# Refining a minibinder against a Nocardia DUF6197 protein

The target is a DUF6197 family protein from Nocardia, possibly a single domain of it.

Target sequence: MSIKANLTTALELVNAGWAKGNVYDSGCYCLLGAIAAARTGLRGREFQDWHYHYHTDSAYNVTPEVELVAEVAATEFPGRGDGEYLADQVYRFNDNPDTQQADVVRVLAKAIEAAGE

Starting binder sequence: MREEEKEILKEAEKFAKENLEGKTSEELKELVRKFIEEKFGLEGPSSLAIIMSRVKYIWDDYKEEKQ

Backbone model:
């Protein structure tokens, strides 16, 4: 699946239910979790089980989607996420006290535009 | 994930499993958060969303077992 397709799927997941403070909770996904769910094609309890058992998986590694989203988040909402690794920047942006679901949606929309083809 | 964060994760999961009885998921998460803060200090929070996600999984699995 393309970067754009995966980010589009992540946007749909966040629109349907956004999580703060958890990668996945009761049908809702944080930004990092939504990207991982899009890339794996797993949802719900299957995604939760996968995340729990394969925590060293590429879901937390630098992927093109995570790189792009981290860059967009830093540009659109400076100072909301920091960290040595891009995945850390993404979940810290998501969990920042000032961050709302609409902000996460905006970041995904901008990342989709930036992904091009 | 950093190596020191992996140890924190393992300790958090062990503590969560030992404290399931009689808790809501939110109560369990709060107990785990306090435990991490007390044992590991400020360095513990850097992976908090990941830790809480694993605590939630442990709780959900426990609830299914009780059914």
């Amino acid at each position: 699946m393309s970067i754009k397709a995966n980010l589009t799927t992540a946007l749909e997941l966040v629109n349907a239910g956004w999580a703060k403070g958890n990668v996945y909770d009761s049908g809702c996904y944080c930004l990092l979790g939504a990207i991982a769910a899009a890339r794996t094609g797993l949802r719900g309890r299957e995604f939760q089980d996968w995340h729990y058992h394969y925590h060293t998986d590429s879901a937390y590694n630098v992927t093109p989607e995570v790189e792009l989203v981290a860059e967009v988040a830093a540009t659109e909402f400076p100072g909301r996420g920091d960290g040595e690794y891009l995945a850390d920047q993404v979940y810290r942006f998501n969990d920042n006290p000032d961050t709302q679901q609409a902000d996460v949606v905006r970041v995904l929309a901008k990342a989709i535009e930036a992904a091009g083809e | 994930m950093r190596e020191e964060e992996k140890e924190i994760l393992k300790e958090a999961e062990k503590f969560a499993k030992e404290n399931l009885e009689g808790k809501t998921s939110e109560e369990l998460k709060e107990l785990v958060r306090k435990f991490i803060e007390e044992k590991f200090g400020l360095e513990g929070p850097s992976s908090l969303a990941i830790i809480m996600s694993r605590v939630k999984y442990i709780w959900d699995d426990y609830k299914e077992e009780k059914q």

All structures and effects on binding described here come from computation, not measurement.

## Helix 3 and its neighbours

Round 1 makes I50A+Y57V in helix 3 of the starting binder, the first template. I50 grazes target Y91, while Y57 packs against target Q48, D49, Y52 and H53 and hydrogen-bonds to D49. In the prediction, it seems that the variant binds far less strongly than the template. No reliable complex emerges, perhaps because valine cannot fill the tyrosine's space, though I50A may contribute. The template, always the best design so far, stays unchanged.

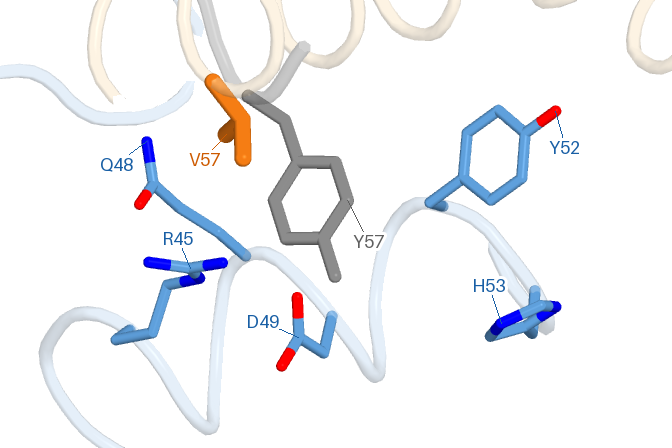
Y57V beside target Q48, D49, Y52 and H53, with the old side chain gray, the new one orange and target residues blue. Throughout, dashed lines are the polar contacts of just the one model drawn; the text goes by what most predictions agree on, which may be fewer bonds.

Round 2 tries D61Y, farther along helix 3, where the aspartate lightly touches target R45. The mutant is predicted to bind much less avidly than the template. Its placement is uncertain, and so slight a contact hardly explains the loss, although an acid may suit the nearby arginine better than a bulky ring.

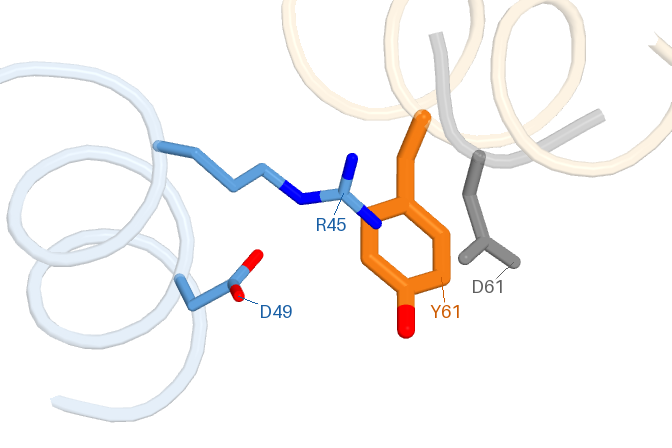
D61Y near target R45 and D49.

Round 3 combines L9V+E13K+S47I+D60P. In helix 1, L9 brushes target H55 and E13 packs on target Y52. The backbone of loop residue S47 hydrogen-bonds to target Y91, and D60 bonds to target Q48. With these substitutions in place, the binder is expected to bind far more loosely, and it finds no dependable pose. Proline could disrupt helix 3, but any of the four may be responsible.

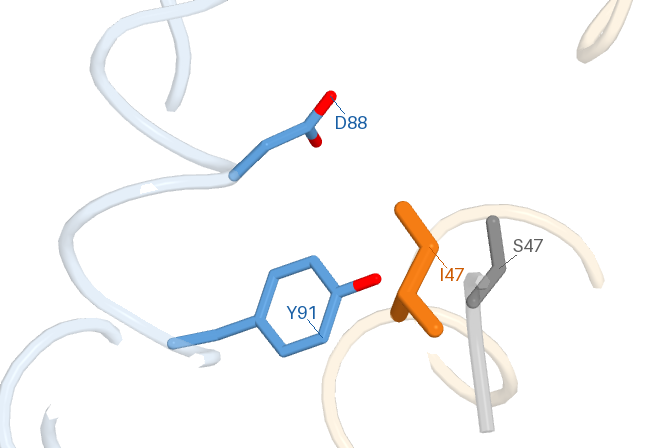
S47I near target D88 and Y91.

## Around target N22 and D25

Round 4 tests K29M in helix 2, where the lysine hydrogen-bonds to target N22 and forms a salt bridge with target D25. Carrying K29M, the binder is predicted to attach less firmly. The model cannot place it with confidence. Methionine has similar length but no charged amine, which suggests that the polar tip is what matters.

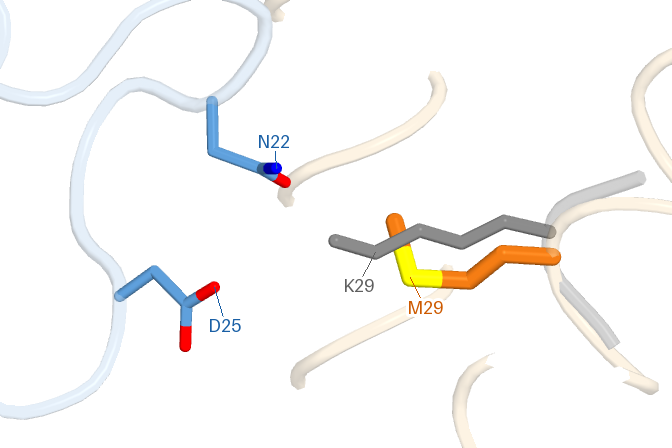
K29M beside target N22 and D25.

Round 5 introduces S47H+A49P+K56D+D61E. S47 bonds through its backbone to target Y91, A49 packs on that ring, K56 packs and pairs with target D25, and D61 skims target R45. Against the target, the variant performs worse than the template in the prediction. No clear pose results. K56D could turn attraction to D25 into repulsion, but its effect is not isolated.

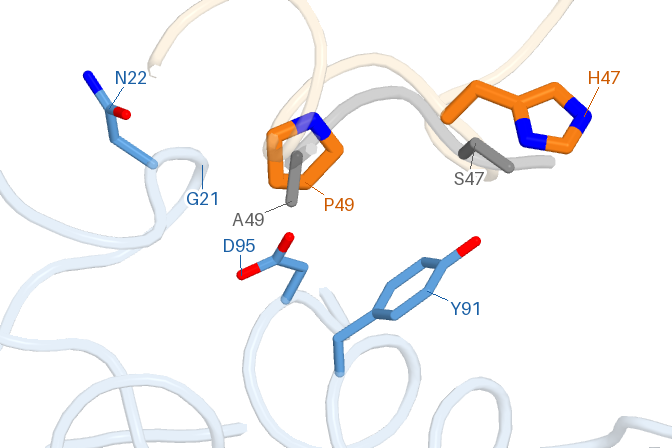
A49P and S47H near target G21, N22, Y91 and D95.

## The face toward target Y52

Round 6 makes E13A+S53H+Y57K+E64R. E13 and Y57 both lie against target Y52, S53 hydrogen-bonds to the backbone of target V23, and E64 forms a salt bridge with target R45. The variant seems, by computation, to bind much less strongly than the template, and its position is unresolved. Plausible causes include crowding by histidine, loss of the tyrosine ring and an arginine facing another arginine.

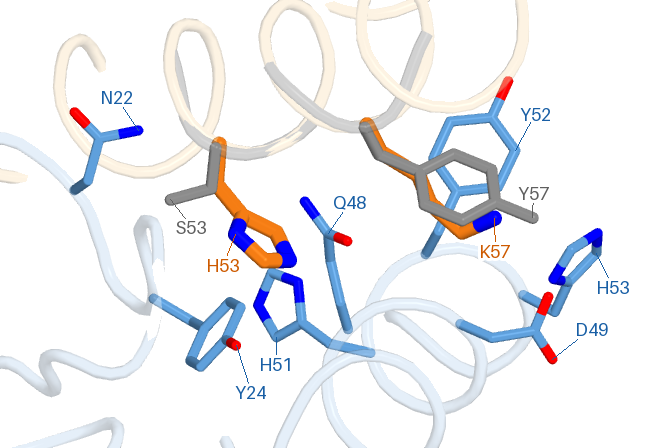
S53H and Y57K, overlaid on the template's pose, near target N22, Y24, D49 and Y52.

Round 7 tries E13T+S47M+I50L+Y57W. E13 packs on target Y52, S47 and I50 meet target Y91, and Y57 sits among target Q48, D49, Y52 and H53. The mutant is expected to bind far less avidly than the template. No trustworthy complex forms. Tryptophan is aromatic but larger and lacks the hydroxyl, so it may fit poorly, though the other substitutions cloud this reading.

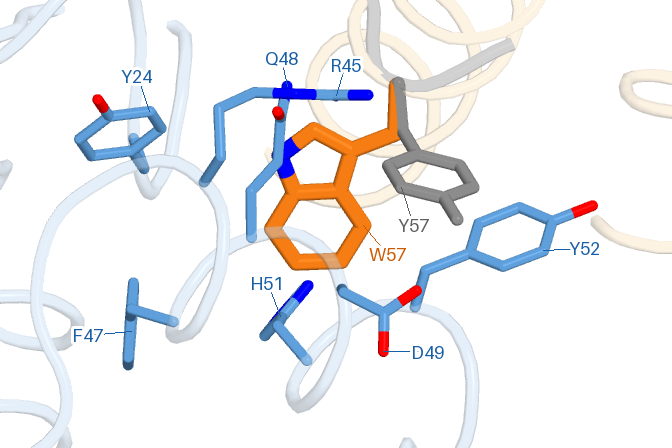
Y57W, overlaid on the template's pose, near target Q48, D49, H51 and Y52.

Round 8 combines I50V+R54I+I58K+E64Q. R54 packs on target Y52 and H55 and hydrogen-bonds to the Y52 backbone. I58 also rests on Y52, I50 grazes target Y91, and E64 pairs with target R45. Once these are introduced, predicted binding is much looser, with no settled pose. Disturbing two contacts with Y52 and a salt bridge together may be too much.

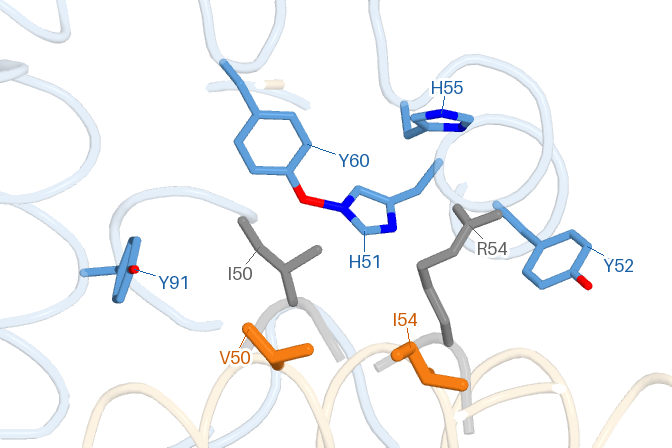
R54I and I50V, overlaid on the template's pose, near target H51, Y52, H55 and Y91.

Round 9 tests S46A+R54Y. The backbone of loop residue S46 hydrogen-bonds to target Y91, and R54 lies along target Y52 and H55. Carrying both, the binder is predicted to attach more firmly, and this variant becomes the template.

Y54 keeps the arginine's contacts, adds packing on target H51 and hydrogen-bonds to H55. Binder I50 now packs on H51 too, while A46 only brushes Y91. A ring with a polar tip plausibly suits this patch of tyrosine and histidines, although the pair shares the credit.

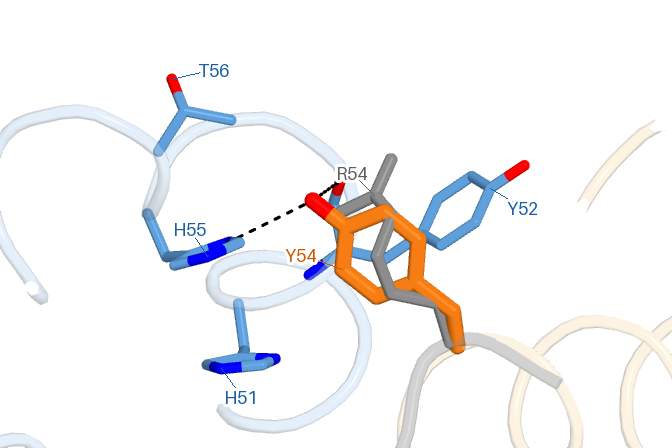
R54Y beside target H51, Y52, H55 and T56.

Round 10 introduces K6Y+K17A+Y57F+D60Y. In helix 1, K6 and K17 lightly touch target T56 and Y52, respectively. Y57 hydrogen-bonds to target D49, and D60 to target Q48. The variant's computed performance against the target is far worse than the template's. Its pose is uncertain. Phenylalanine cannot make the tyrosine's side-chain hydrogen bond, which is one possible cause among several.

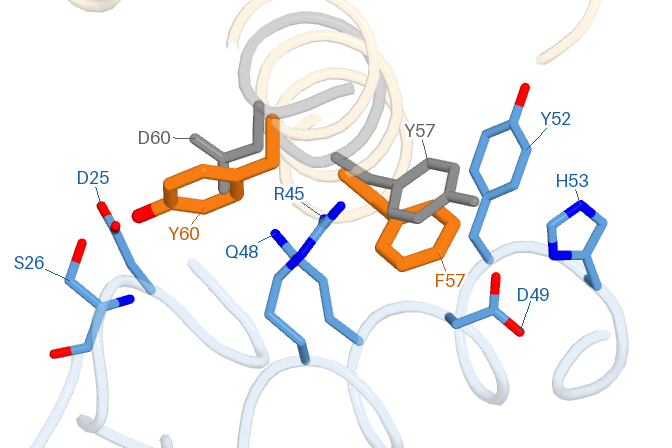
Y57F and D60Y, overlaid on the template's pose, near target Q48, D49, Y52 and H53.

## The flanks and the start of helix 3

Round 11 makes K29F+E64R, at the residues that form salt bridges with target D25 and R45, respectively. It seems from the model that the variant binds far less strongly than the template. It has no convincing pose, probably because one charge pair is removed and the other becomes repulsive.

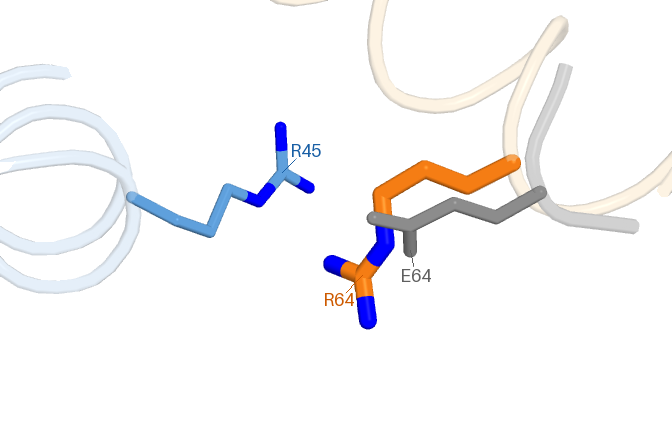
E64R beside target R45.

Round 12 tries P45E+L48T+A49N+K56Y. Loop residue P45 skims target Y91 and R92, L48 skims target G21, and A49 packs on target N22. K56 pairs with target D25 and hydrogen-bonds to target S26. The mutant should, by prediction, bind much less avidly than the template. No reliable arrangement appears. As in round 5, the charge at binder position 56 is lost, but again it is only one suspect.

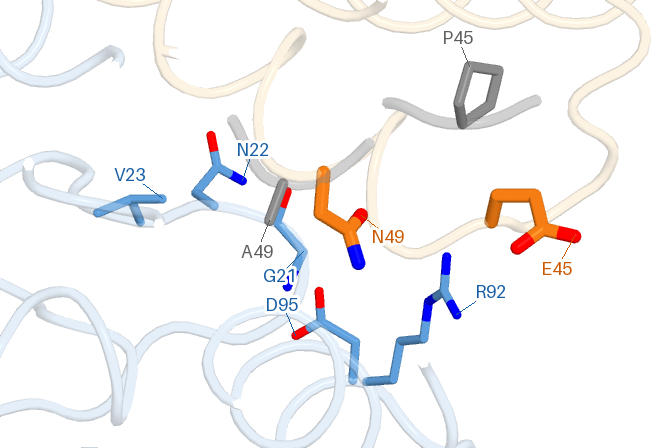
A49N and P45E, overlaid on the template's pose, near target G21, N22, R92 and D95.

Round 13 combines S47I+L48I+I50V+M52Q. S47 packs on and bonds to target Y91, and I50 packs on target H51, H55 and Y60. L48 brushes target G21, and M52 brushes G21 and N22. With all four adopted, the binder is expected to bind more tightly, making this the new template.

V50 now packs on Y91, I47 has no lasting target contact, and I48 and Q52 remain peripheral. Binder E5 also comes near the like-charged target D88. The smaller valine may let the helix settle differently, but these contacts do not clearly explain the gain. S47I and I50V both appeared in rejected variants, a reminder that a group's result is no verdict on each member.

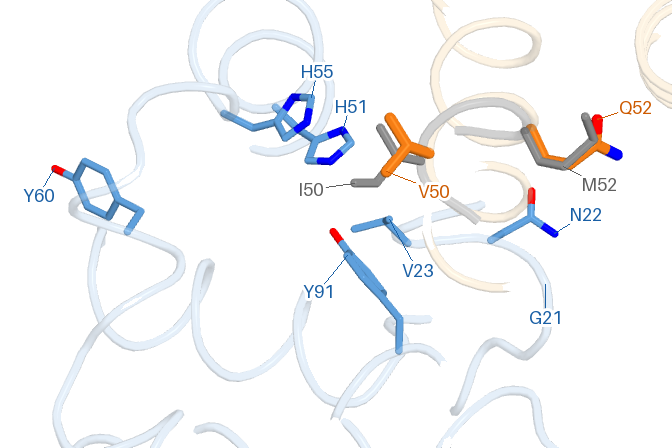
I50V and M52Q near target G21, N22, H51, H55 and Y91.

## The central ring contacts and their supports

Round 14 tests Y54G. The tyrosine packs on target H51, Y52 and H55, hydrogen-bonding to the last two. Carrying glycine, the binder is predicted to attach far less firmly. G54 barely reaches Y52, and binder E13 loses its packing there. Binder K56 gains contact with target N22 and two like-charge approaches disappear, evidently without compensating. This single substitution suggests that position 54 needs a substantial side chain, though glycine may also destabilize the helix.

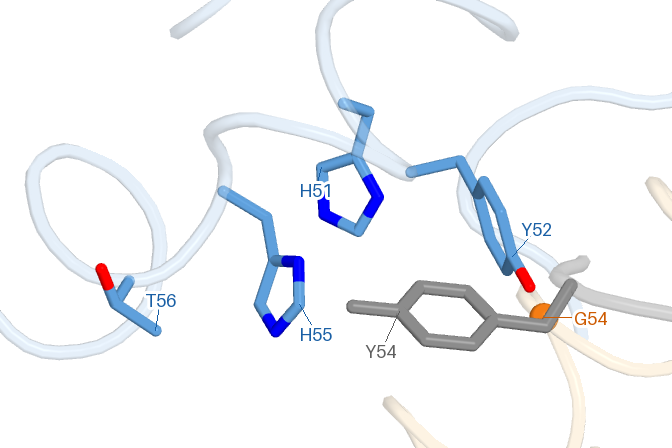
Y54G beside target H51, Y52, H55 and T56.

Round 15 introduces E13L+K29D. E13 rests on target Y52, and K29 engages target N22 and D25. Against the target, the variant is computed to perform much worse than the template, with no well-defined pose. An aspartate facing D25 is a likely liability, consistent with the losses whenever K29 is replaced, but E13L may matter too.

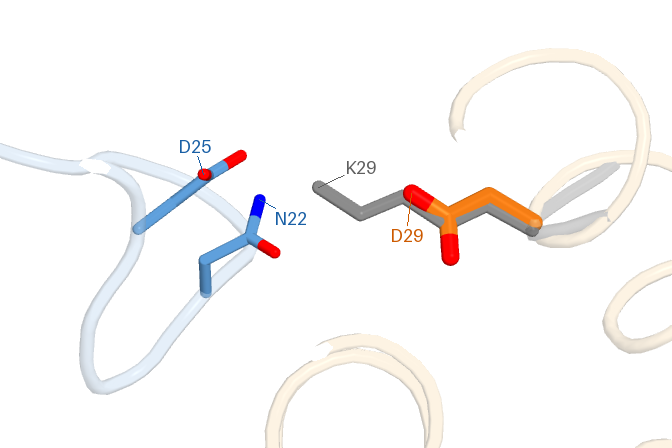
K29D, overlaid on the template's pose, beside target N22 and D25.

Round 16 makes P45Q+Y57H. P45 has no stable target contact in this template, while Y57 packs on target Q48, D49, Y52 and H53 and bonds to D49. The prediction suggests that the variant binds far less strongly than the template.

H57 keeps the D49 bond but no longer reaches H53, and Q45 stays clear of the target. Binder A49 loses a backbone hydrogen bond with target V23, and V50 leaves target Y91, although A46 gains a bond to Y91 and A49 packs on target G21. Either the smaller ring or the altered loop could be shifting the helix.

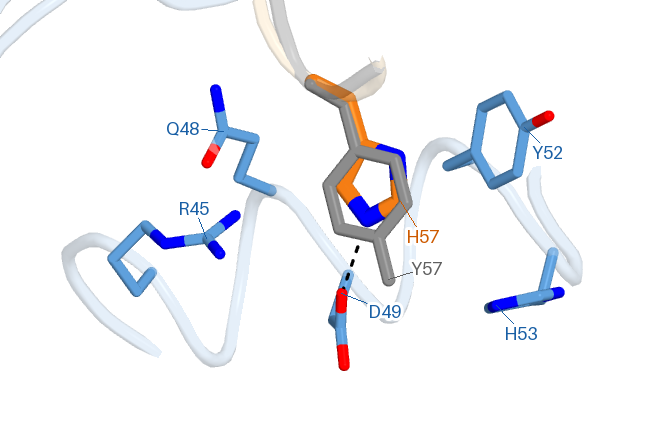
Y57H among target R45, Q48, D49, Y52 and H53.

Round 17 tries Y57W+E64W, replacing the tyrosine bonded to target D49 and the glutamate paired with target R45. The mutant is expected to bind much less avidly than the template. The model finds no secure placement, perhaps because two bulky rings crowd this face while removing its polar links.

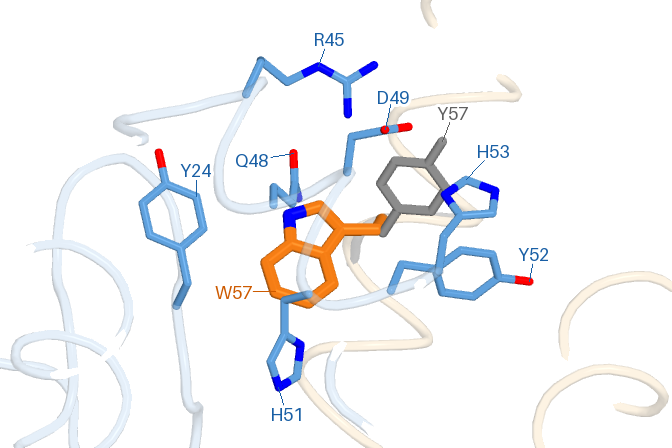
Y57W, overlaid on the template's pose, near target R45, Q48, D49 and Y52.

## Beside the target's G21–Y24 loop

Round 18 tests Q52F, where the binder's glutamine only grazes target G21 and N22. With phenylalanine in place, modelled binding is far looser. F52 makes the same light contacts, but binder A49 and S53 lose hydrogen bonds to the backbones of target V23 and Y24, respectively. The rigid ring may disturb how the helix meets this loop, whereas flexible methionine and glutamine can be accommodated.

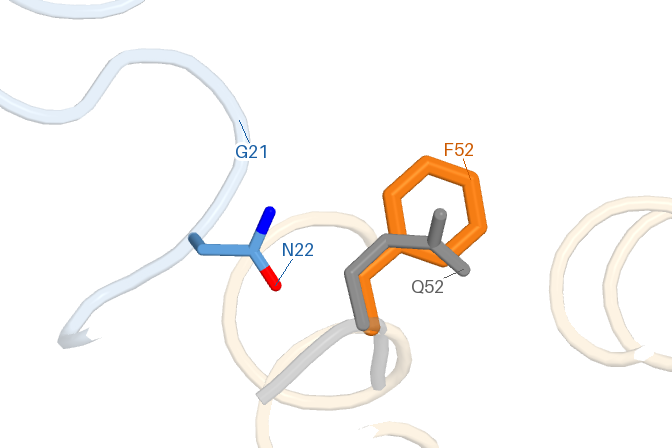
Q52F beside target G21 and N22.

Round 19 makes A49P near the start of helix 3. The alanine packs on target N22 and Y91 and shares a backbone hydrogen bond with target V23. Carrying A49P, the binder is predicted to attach more firmly, and the substitution is kept.

P49 retains those contacts and adds packing on target G21. Proline is often tolerated in a helix's first turn, where it may stiffen the backbone, and its carbonyl can still accept a hydrogen bond. The loss in round 5 therefore probably reflects the accompanying substitutions or the different template.

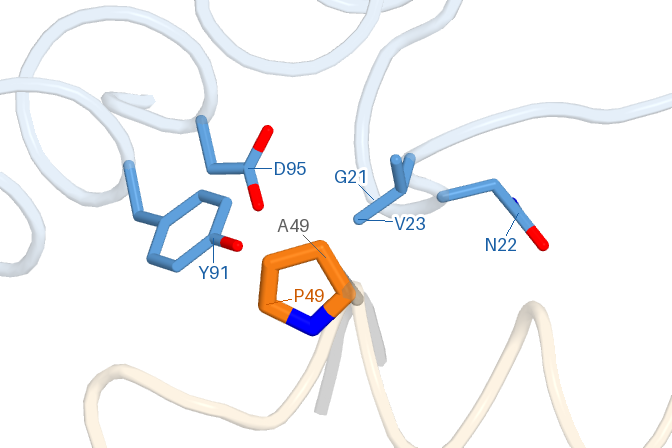
A49P among target G21, N22, V23, Y91 and D95.

## What the target wants

The best design is the round 19 variant, carrying S46A+S47I+L48I+A49P+I50V+M52Q+R54Y. Its interface is modelled with confidence, and its predicted binding is far better than the starting binder's.

Final binder sequence: MREEEKEILKEAEKFAKENLEGKTSEELKELVRKFIEEKFGLEGPAIIPVIQSYVKYIWDDYKEEKQ

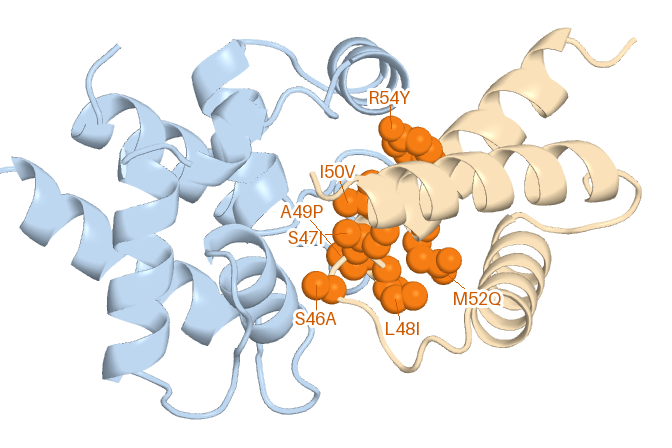
The final complex, with the target pale blue, the binder pale orange and side chains that differ from the start shown as orange spheres.

The predictions favor an interface built on helix 3, with two tyrosines that both pack and hydrogen-bond. Binder Y54 covers target H51, Y52 and H55, while binder Y57 lies among target R45, Q48, D49, Y52 and H53. Every variant replacing Y57 fares worse, although none changes it alone. Binder E13 and I58 add packing on target Y52.

At the start of the helix, they favor compact side chains: P49 against target G21, N22 and Y91, V50 against target H55 and Y91, and S53 bonding to the backbone of target V23 and Y24. On the flanks, they favor complementary charge, with binder K29 and K56 facing target D25, and binder D61 and E64 facing target R45. Binder D60 bonds to target Q48, and R2 pairs with target E84 and D88 in the final model.

The changes to avoid, on these predictions, are removing the charge at binder position 29, stripping the side chain from 54, and placing a bulky ring at 52 or 61. Grouped substitutions also argue, less decisively, against replacing Y57, putting proline at 60, or giving up the charges at 56 and 64.